# Changing a minibinder against a phasin family protein

The target is a phasin family protein: MSENKAMPTMENMIPSMDKLLSPWREGSLLTLEYSQKMLDVRFKTMDSAMKAGIAQARSWCEVRDAESLKNASQSQQETLSVIGESLREESETLLKLSKEYQEKCQGVAKEALDSAKE

The starting binder is: DSSSASEVAASLLEPTISDLKKLIKKAKKKGEDEIAEIAEQLLKNNKKVLKSVKKKSDDDDDFSAVFIAFVYAFLNAFATVAILTLLKKKDKKQ

The two are predicted to dock like this:
Amino acid sequence: MSENKAMPTMENMIPSMDKLLSPWREGSLLTLEYSQKMLDVRFKTMDSAMKAGIAQARSWCEVRDAESLKNASQSQQETLSVIGESLREESETLLKLSKEYQEKCQGVAKEALDSAKE
Amino acid sequence: DSSSASEVAASLLEPTISDLKKLIKKAKKKGEDEIAEIAEQLLKNNKKVLKSVKKKSDDDDDFSAVFIAFVYAFLNAFATVAILTLLKKKDKKQ
């Protein structure tokens, strides 16, 4: 048993490495999946913010006098509010995805431990 | 790293603050007090945005900090052109 301790060789390590590599592959794929989900959320936020910014830029292009200058300046505060709300929604969604990712990673780790006991 | 994002955001917003200060002085010199007042409000809002961007960088939200700074710098370029155009029209009448 303790014998001698067997020092692992590449031949003796291949089955042990396969048990460890399967969770590594599952964890890696899960990481890629959630990285894509988080990136998609970020691009949706950028899209919303840029659309609001383009609409605001049109307001500046319509300035002809002090009144329209005032209107464009005031609408810029609304544009900032819209962008801020989008960033807040992004933060909430990213937090949710992070929690889901952590739970799924813990499941992969538990399954790996259960397999090692068998 | 967070100082790096804050520095990028500042480099995007500080030139627009400088331009607005120049436009305020030009409007006041020409007696265009209403345009100067509007430009002063824009300057105040730009300083608030810079503070908000630095806070996002302090909270490790570097991407959002740089992104919002870019959008606001883009908008301030349009605002600067609009103000210059109005001041140029007033030059023609004087």
């Amino acid at each position: 048993m303790s014998e001698n301790k067997a020092m692992p060789t590449m031949e003796n390590m291949i089955p042990s490495m396969d048990k460890l590599l399967s969770p590594w592959r599952e964890g890696s794929l899960l990481t890629l999946e959630y990285s894509q989900k988080m990136l998609d959320v970020r691009f949706k936020t950028m899209d919303s913010a840029m659309k609001a910014g383009i609409a605001q830029a049109r307001s500046w292009c319509e300035v002809r006098d002090a009144e329209s200058l005032k209107n464009a300046s005031q609408s810029q505060q609304e544009t900032l509010s819209v962008i801020g709300e989008s960033l807040r929604e992004e933060s909430e969604t990213l937090l949710k995805l992070s929690k889901e990712y952590q739970e799924k990673c813990q499941g992969v780790a538990k399954e790996a431990l259960d397999s090692a006991k068998e | 790293d967070s100082s790096s994002a804050s520095e990028v955001a500042a480099s995007l917003l500080e030139p627009t603050i400088s331009d607005l200060k120049k436009l305020i002085k030009k409007a006041k010199k020409k007696g265009e007090d209403e345009i100067a007042e509007i430009a002063e409000q824009l300057l105040k809002n730009n300083k608030k945005v810079l503070k908000s961007v630095k806070k996002k960088s302090d909270d490790d939200d570097d991407f959002s900090a740089v992104f919002i700074a870019f959008v606001y710098a883009f908008l301030n370029a349009f605002a600067t052109v609009a103000i210059l155009t109005l001041l140029k029209k007033k030059d023609k009448k004087q």

All structures and outcomes here are computed predictions and may not reflect real binding.

## L42F+F78Y+A79L

Binder L42, F78 and A79 all pack against target W60. Is this mutant predicted to bind more strongly or more weakly than the starting design, our first incumbent?

Far more weakly. No reliable pose emerges, so its contacts are unknown. Enlarging three neighbors may overcrowd the tryptophan.

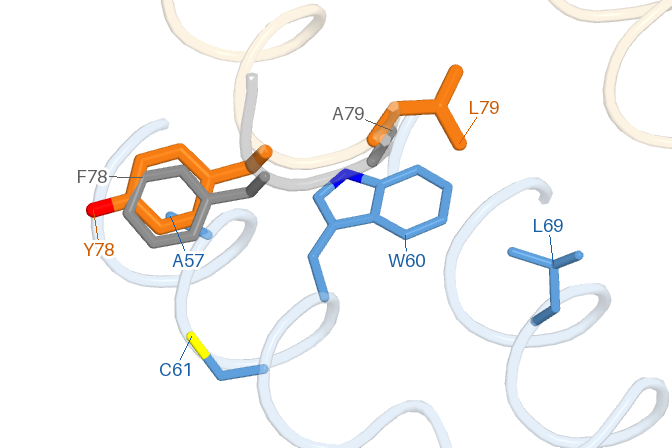
F78Y and A79L by target A57, W60, C61 and L69, with old side chains gray, new ones orange and target residues blue. Throughout, dashed lines are the polar contacts of just the one model drawn; the text goes by what most predictions agree on, which may be fewer bonds.

## L42Y+F78E+A79G

The same trio also reaches the target's S73 (from L42) and A57 and C61 (from F78). Would the prediction prefer this mutant to the incumbent?

No, the incumbent wins by far. Y42 hydrogen-bonds to target Q76, but E78 keeps only W60, which G79 hardly reaches. Trading a ring for a charge and removing a methyl probably weakens the nonpolar packing.

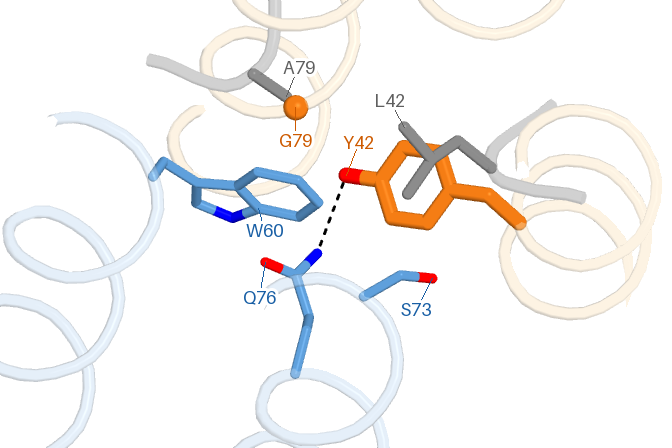
L42Y and A79G by target W60, S73 and Q76.

## I68V+L75F+A79M

Binder I68 has no steady contact, L75 lies on target G53, Q56, A57 and Q76, and A79 meets W60. Where does this mutant fall: stronger, weaker or unchanged?

Weaker, as modelled. V68 gains target A49, I83 and L87, and M79 keeps W60, but F75 shifts toward M50 and I54. The larger side chains may displace the binder's third helix.

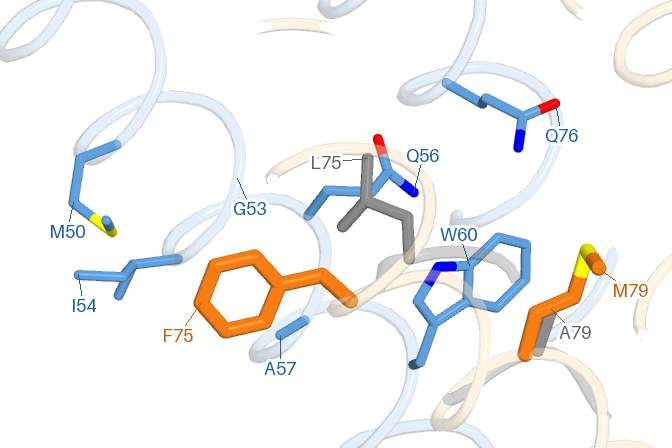
L75F and A79M by target M50, G53, I54, Q56, A57, W60 and Q76.

## E34G+N45I+F63A

Binder E34 touches target A66, N45 grazes Q77, and F63 covers R42 and M46. Should these changes loosen the hold?

Yes, it is predicted to loosen. I45 packs on target Q77, but G34 loses its contact and A63 scarcely reaches either partner. The missing ring may matter, and glycine could destabilize its helix.

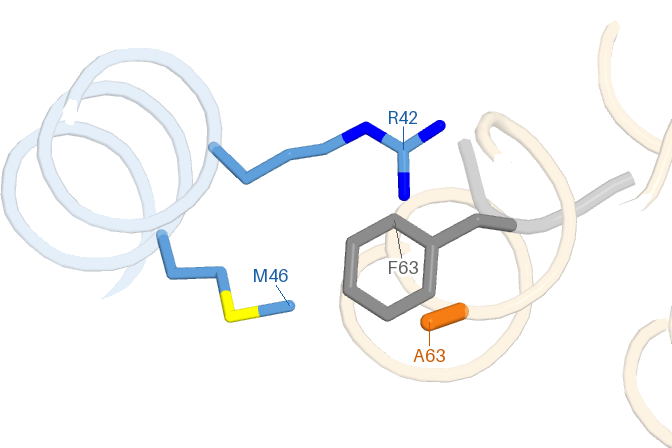
F63A by target R42 and M46.

## Q41V+L75M+F78L

Binder Q41 brushes target Q77, while L75 and F78 cover the stretch from G53 to C61. Is this a stronger or a weaker binder?

A weaker one, by prediction. V41 still only brushes target Q77, M75 trades A57 and Q76 for T79, and L78 loses C61. Flexible methionine may fit less snugly, though its effect is not isolated.

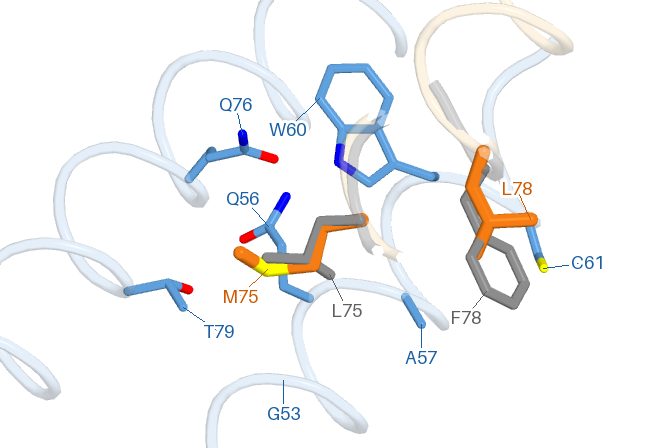
L75M and F78L by target G53, Q56, A57, W60, C61, Q76 and T79.

## I35K+L42D+L86K

Binder I35 meets target L69, L42 meets W60 and S73, and L86 lies along V63, R64, D65 and L69. Would this mutant be preferred for engaging the target?

No, the incumbent is expected to bind far better, and the mutant cannot be placed with confidence. Burying three charges where hydrocarbons sat is probably too costly.

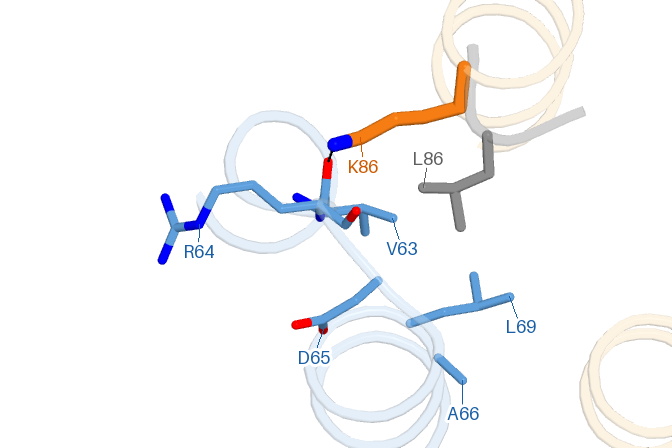
L86K by target V63, R64, D65, A66 and L69.

## I35Y+F63L+L86Q

Binder I35 and L86 share target L69, and F63 rests on R42 and M46. Is the forecast stronger binding, weaker binding or no change?

Weaker binding. Y35 adds target A66, but L63 loses R42, and Q86 loses R64 and L69. Nonpolar coverage seems to thin at both ends of the interface.

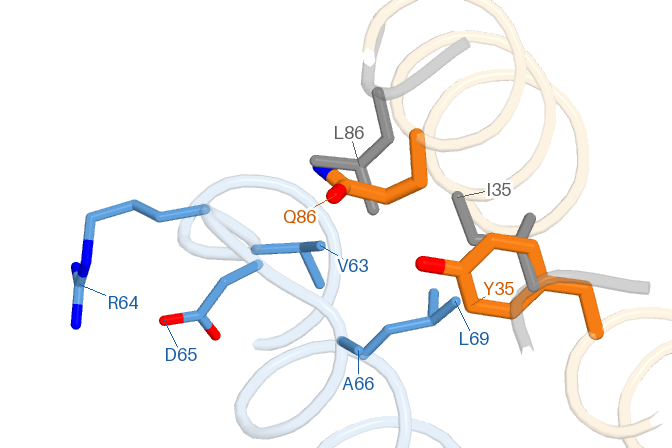
L86Q and I35Y by target V63, R64, D65, A66 and L69.

## N45E+K54E+V71I

Binder N45 grazes target Q77, K54 has no steady partner, and V71 just reaches I83. Would you expect a looser hold?

No, the modelled hold tightens, and this mutant becomes the incumbent. E45 hydrogen-bonds to target Q77, I71 lightly touches M50, L80 and I83, and E54 stays free. Binder F70 also gains target M50. The new bond and fuller packing may both help.

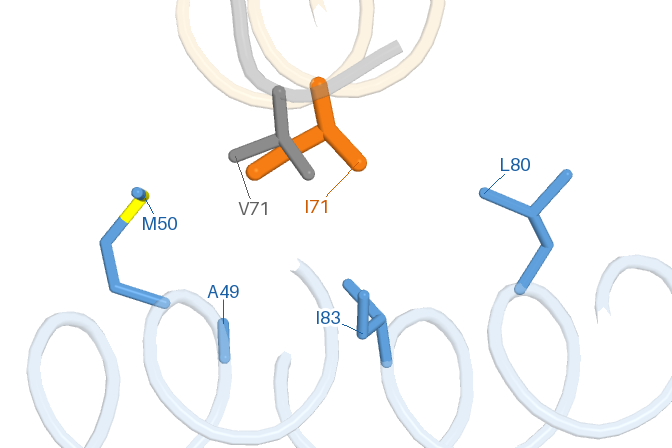
V71I by target A49, M50, L80 and I83.

## Q41E+F67L+A82P

Binder Q41 skims target Q77, F67 packs on A49, M50 and L87, and A82 meets V63. Does the prediction call this mutant stronger or weaker?

Weaker. E41 and P82 keep their contacts, but L67 only grazes target M46, A49 and M50. Leucine may underfill the site, and proline may bend the helix, since nearby binder L86 loses target V63 and R64.

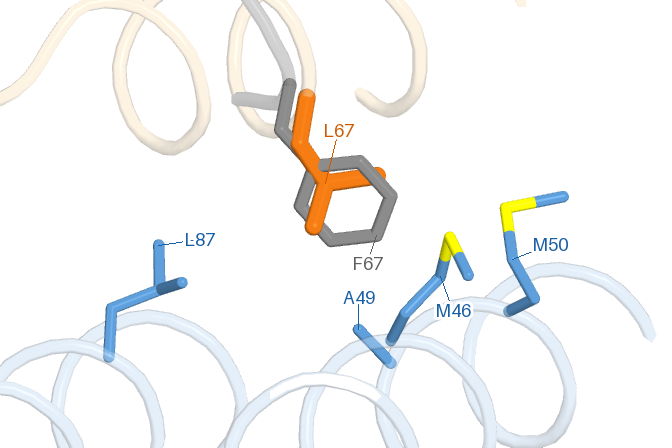
F67L by target M46, A49, M50 and L87.

## I35L+F70Y+F74Q

Binder I35, F70 and F74 touch target L69, M50 and A57, respectively. Would this mutant be chosen over the incumbent?

No, the incumbent is predicted to bind better. L35 only skims target L69, while Y70 and Q74 lack steady partners. Altered branching and added polarity probably erode the packing.

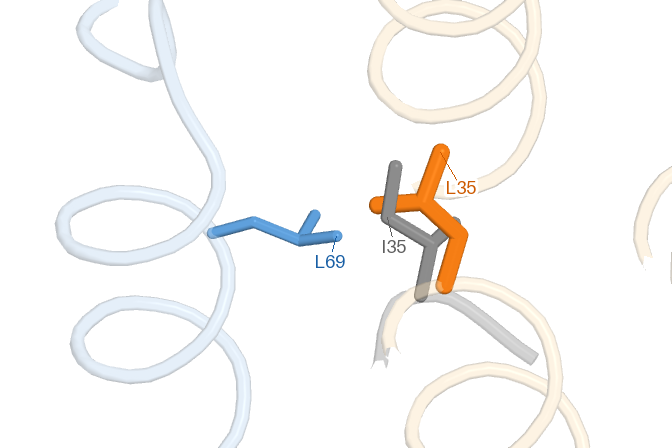
I35L by target L69.

## I68V+Y72I+F78L

Binder I68 meets target L87, Y72 meets L80, and F78 covers A57, W60 and C61. Which bin fits: stronger, weaker or unchanged?

Stronger, as computed, so this is the new incumbent. V68 touches target I83 and L87, I72 keeps L80, and L78 gives up C61. Binder V49 gains target L80, and binder D62 forms a salt bridge with target R42, though it also nears like-charged E90. Smaller side chains may let the helices settle together. I68V and F78L each appeared in an earlier losing mutant, so their companions evidently matter.

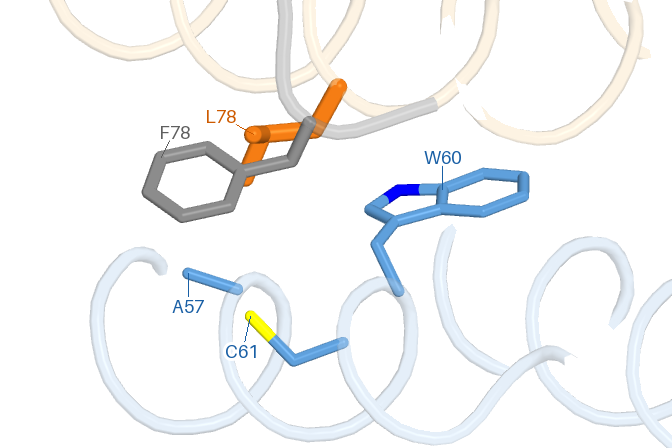
F78L by target A57, W60 and C61.

## S6L+K26R+Q41N

Binder S6 and K26 have no steady target contacts, and Q41 grazes target Q77. Will the hold loosen?

Yes, in the prediction. L6 and R26 remain free and N41 still grazes target Q77, so the contacts do not explain the decline.

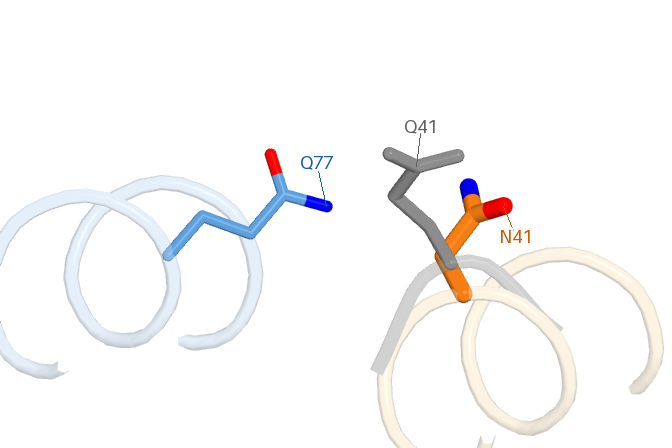
Q41N by target Q77.

## D62S+A65V+I83T

Binder D62 pairs with target R42 near E90, A65 is free, and I83 packs on target L69. Is this mutant stronger or weaker?

Neither; predicted binding is about equal, and the incumbent stays. S62 has no steady partner, V65 brushes target L87, and T83 only brushes L69. Losing an attraction and a repulsion together may roughly cancel out.

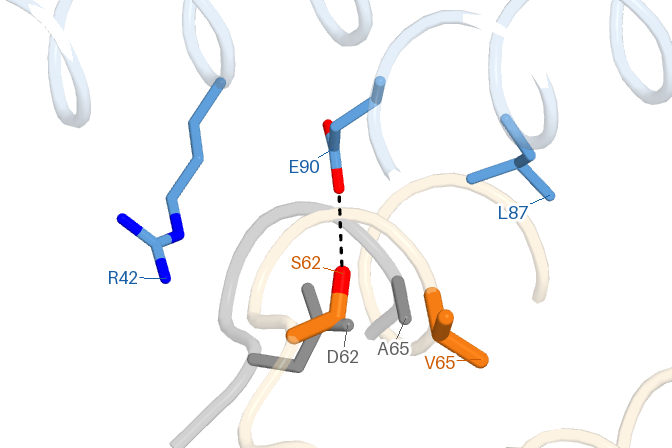
D62S and A65V by target R42, L87 and E90.

## S4E+D62S+N76A

Binder S4 is free, D62 bridges to target R42, and N76 hydrogen-bonds to target Q76. Would the prediction favor this mutant?

No, it favors the incumbent. None of the new residues makes a steady contact. Because D62S was just tolerated in other company, the lost hydrogen bond is the likelier cause.

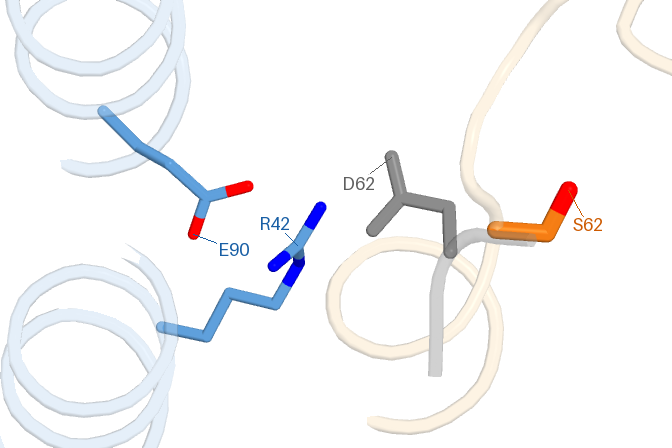
D62S by target R42 and E90.

## L75Y+A79W+L86V

Binder L75 lies on target G53, Q56 and A57, A79 on W60, and L86 on V63 through D65 and L69. Does binding come out stronger, weaker or the same?

Far weaker, by prediction, with no trustworthy pose. Two large rings probably cannot fit where the helices run so close, and valine shortens the reach at 86.

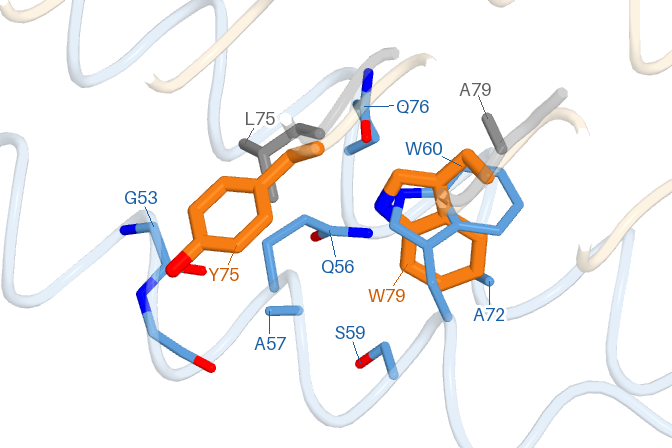
L75Y and A79W, laid onto the incumbent's pose, by target G53, I54, Q56, A57, S59, W60, A72 and Q76.

## L42Q+F63Y+N76D

Binder L42 touches target W60, S73 and Q76, F63 covers L39, R42 and M46, and N76 bonds to Q76. Would you expect the hold to slacken?

Yes, the modelled hold loosens. Q42 hydrogen-bonds to target S73 but loses Q76, Y63 loses L39, and D76 keeps its bond. Polar contacts apparently fail to repay the lost packing.

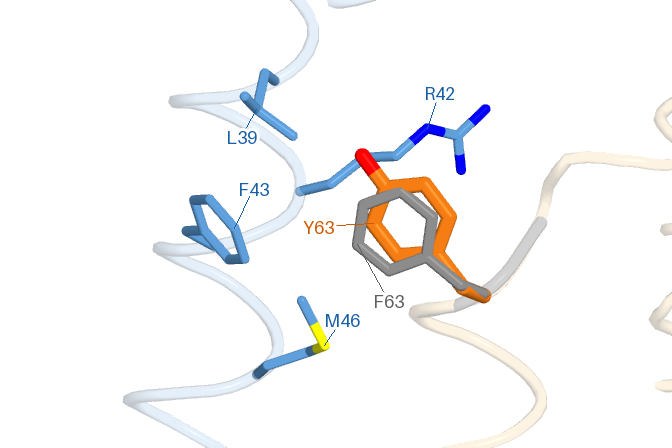
F63Y by target L39, R42, F43 and M46.

## K56A+L78F+K89E

Binder K56 packs on target L87 and pairs with E90, L78 meets A57 and W60, and K89 grazes R64. Is this the stronger or the weaker binder?

The weaker, as predicted. A56 loses both partners, E89 still grazes target R64, and F78 regains C61. Distant binder F63 loses target L39 and R42, perhaps because the restored ring shifts the helix.

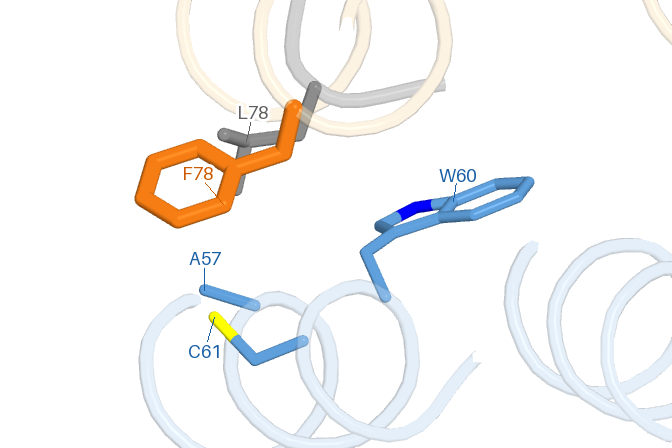
L78F by target A57, W60 and C61.

## N76H+L78Y+A79D

Binder N76 bonds to target Q76, while L78 and A79 adjoin target W60. Would this mutant be preferred?

No, the incumbent is expected to bind far better. H76 keeps the bond and Y78 adds target C61, but D79 presses a charge against W60. That is probably costly, although every mutant replacing A79 has lost, whatever the new side chain.

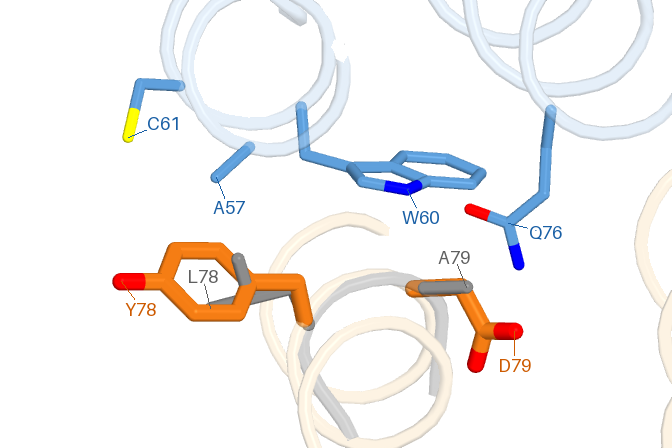
L78Y and A79D by target A57, W60, C61 and Q76.

## E45N+K56A+K89E

Binder E45 packs on target Q77, K56 engages L87 and E90, and K89 skims R64. Is the verdict stronger, weaker or unchanged?

Essentially unchanged in the prediction, so the incumbent stays. N45 keeps target Q77, A56 keeps L87 without the salt bridge, and E89 still skims R64. That bridge looks dispensable, which points to L78F as the likely culprit in K56A+L78F+K89E.

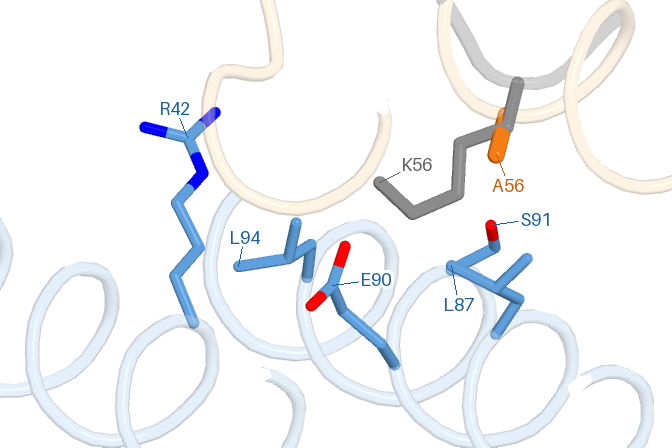
K56A by target R42, L87, E90, S91 and L94.

## What does this target want from a binder?

The best design carries N45E+K54E+V71I and I68V+Y72I+F78L, and is predicted to bind far better than the start: DSSSASEVAASLLEPTISDLKKLIKKAKKKGEDEIAEIAEQLLKENKKVLKSVEKKSDDDDDFSAVFVAFIIAFLNALATVAILTLLKKKDKKQ

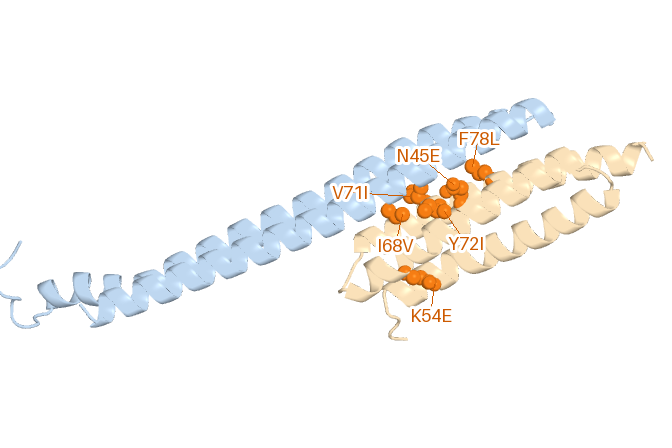
The final complex, with the target pale blue, the binder pale orange and side chains that differ from the start as orange spheres.

The predictions favor a closely fitted, mostly nonpolar interface. Around target W60 and A57, they favor binder leucines at 42, 75 and 78 and a small alanine at 79. Binder I35, I38 and L86 cover target L69, while the rings of F63 and F67 cover target M46 and its neighbors. Modest branched side chains at binder 68, 71 and 72 suit target M50, L80, I83 and L87.

Among polar contacts, binder N76's bond to target Q76 looks worth keeping, whereas the salt bridges from binder D62 and K56 appear optional. The predictions disfavor mutants with extra bulk at binder 75 or 79, charges against target W60 or L69, or glycine or proline within the contacting helices. Since the changes came in groups, each single-position preference remains an inference.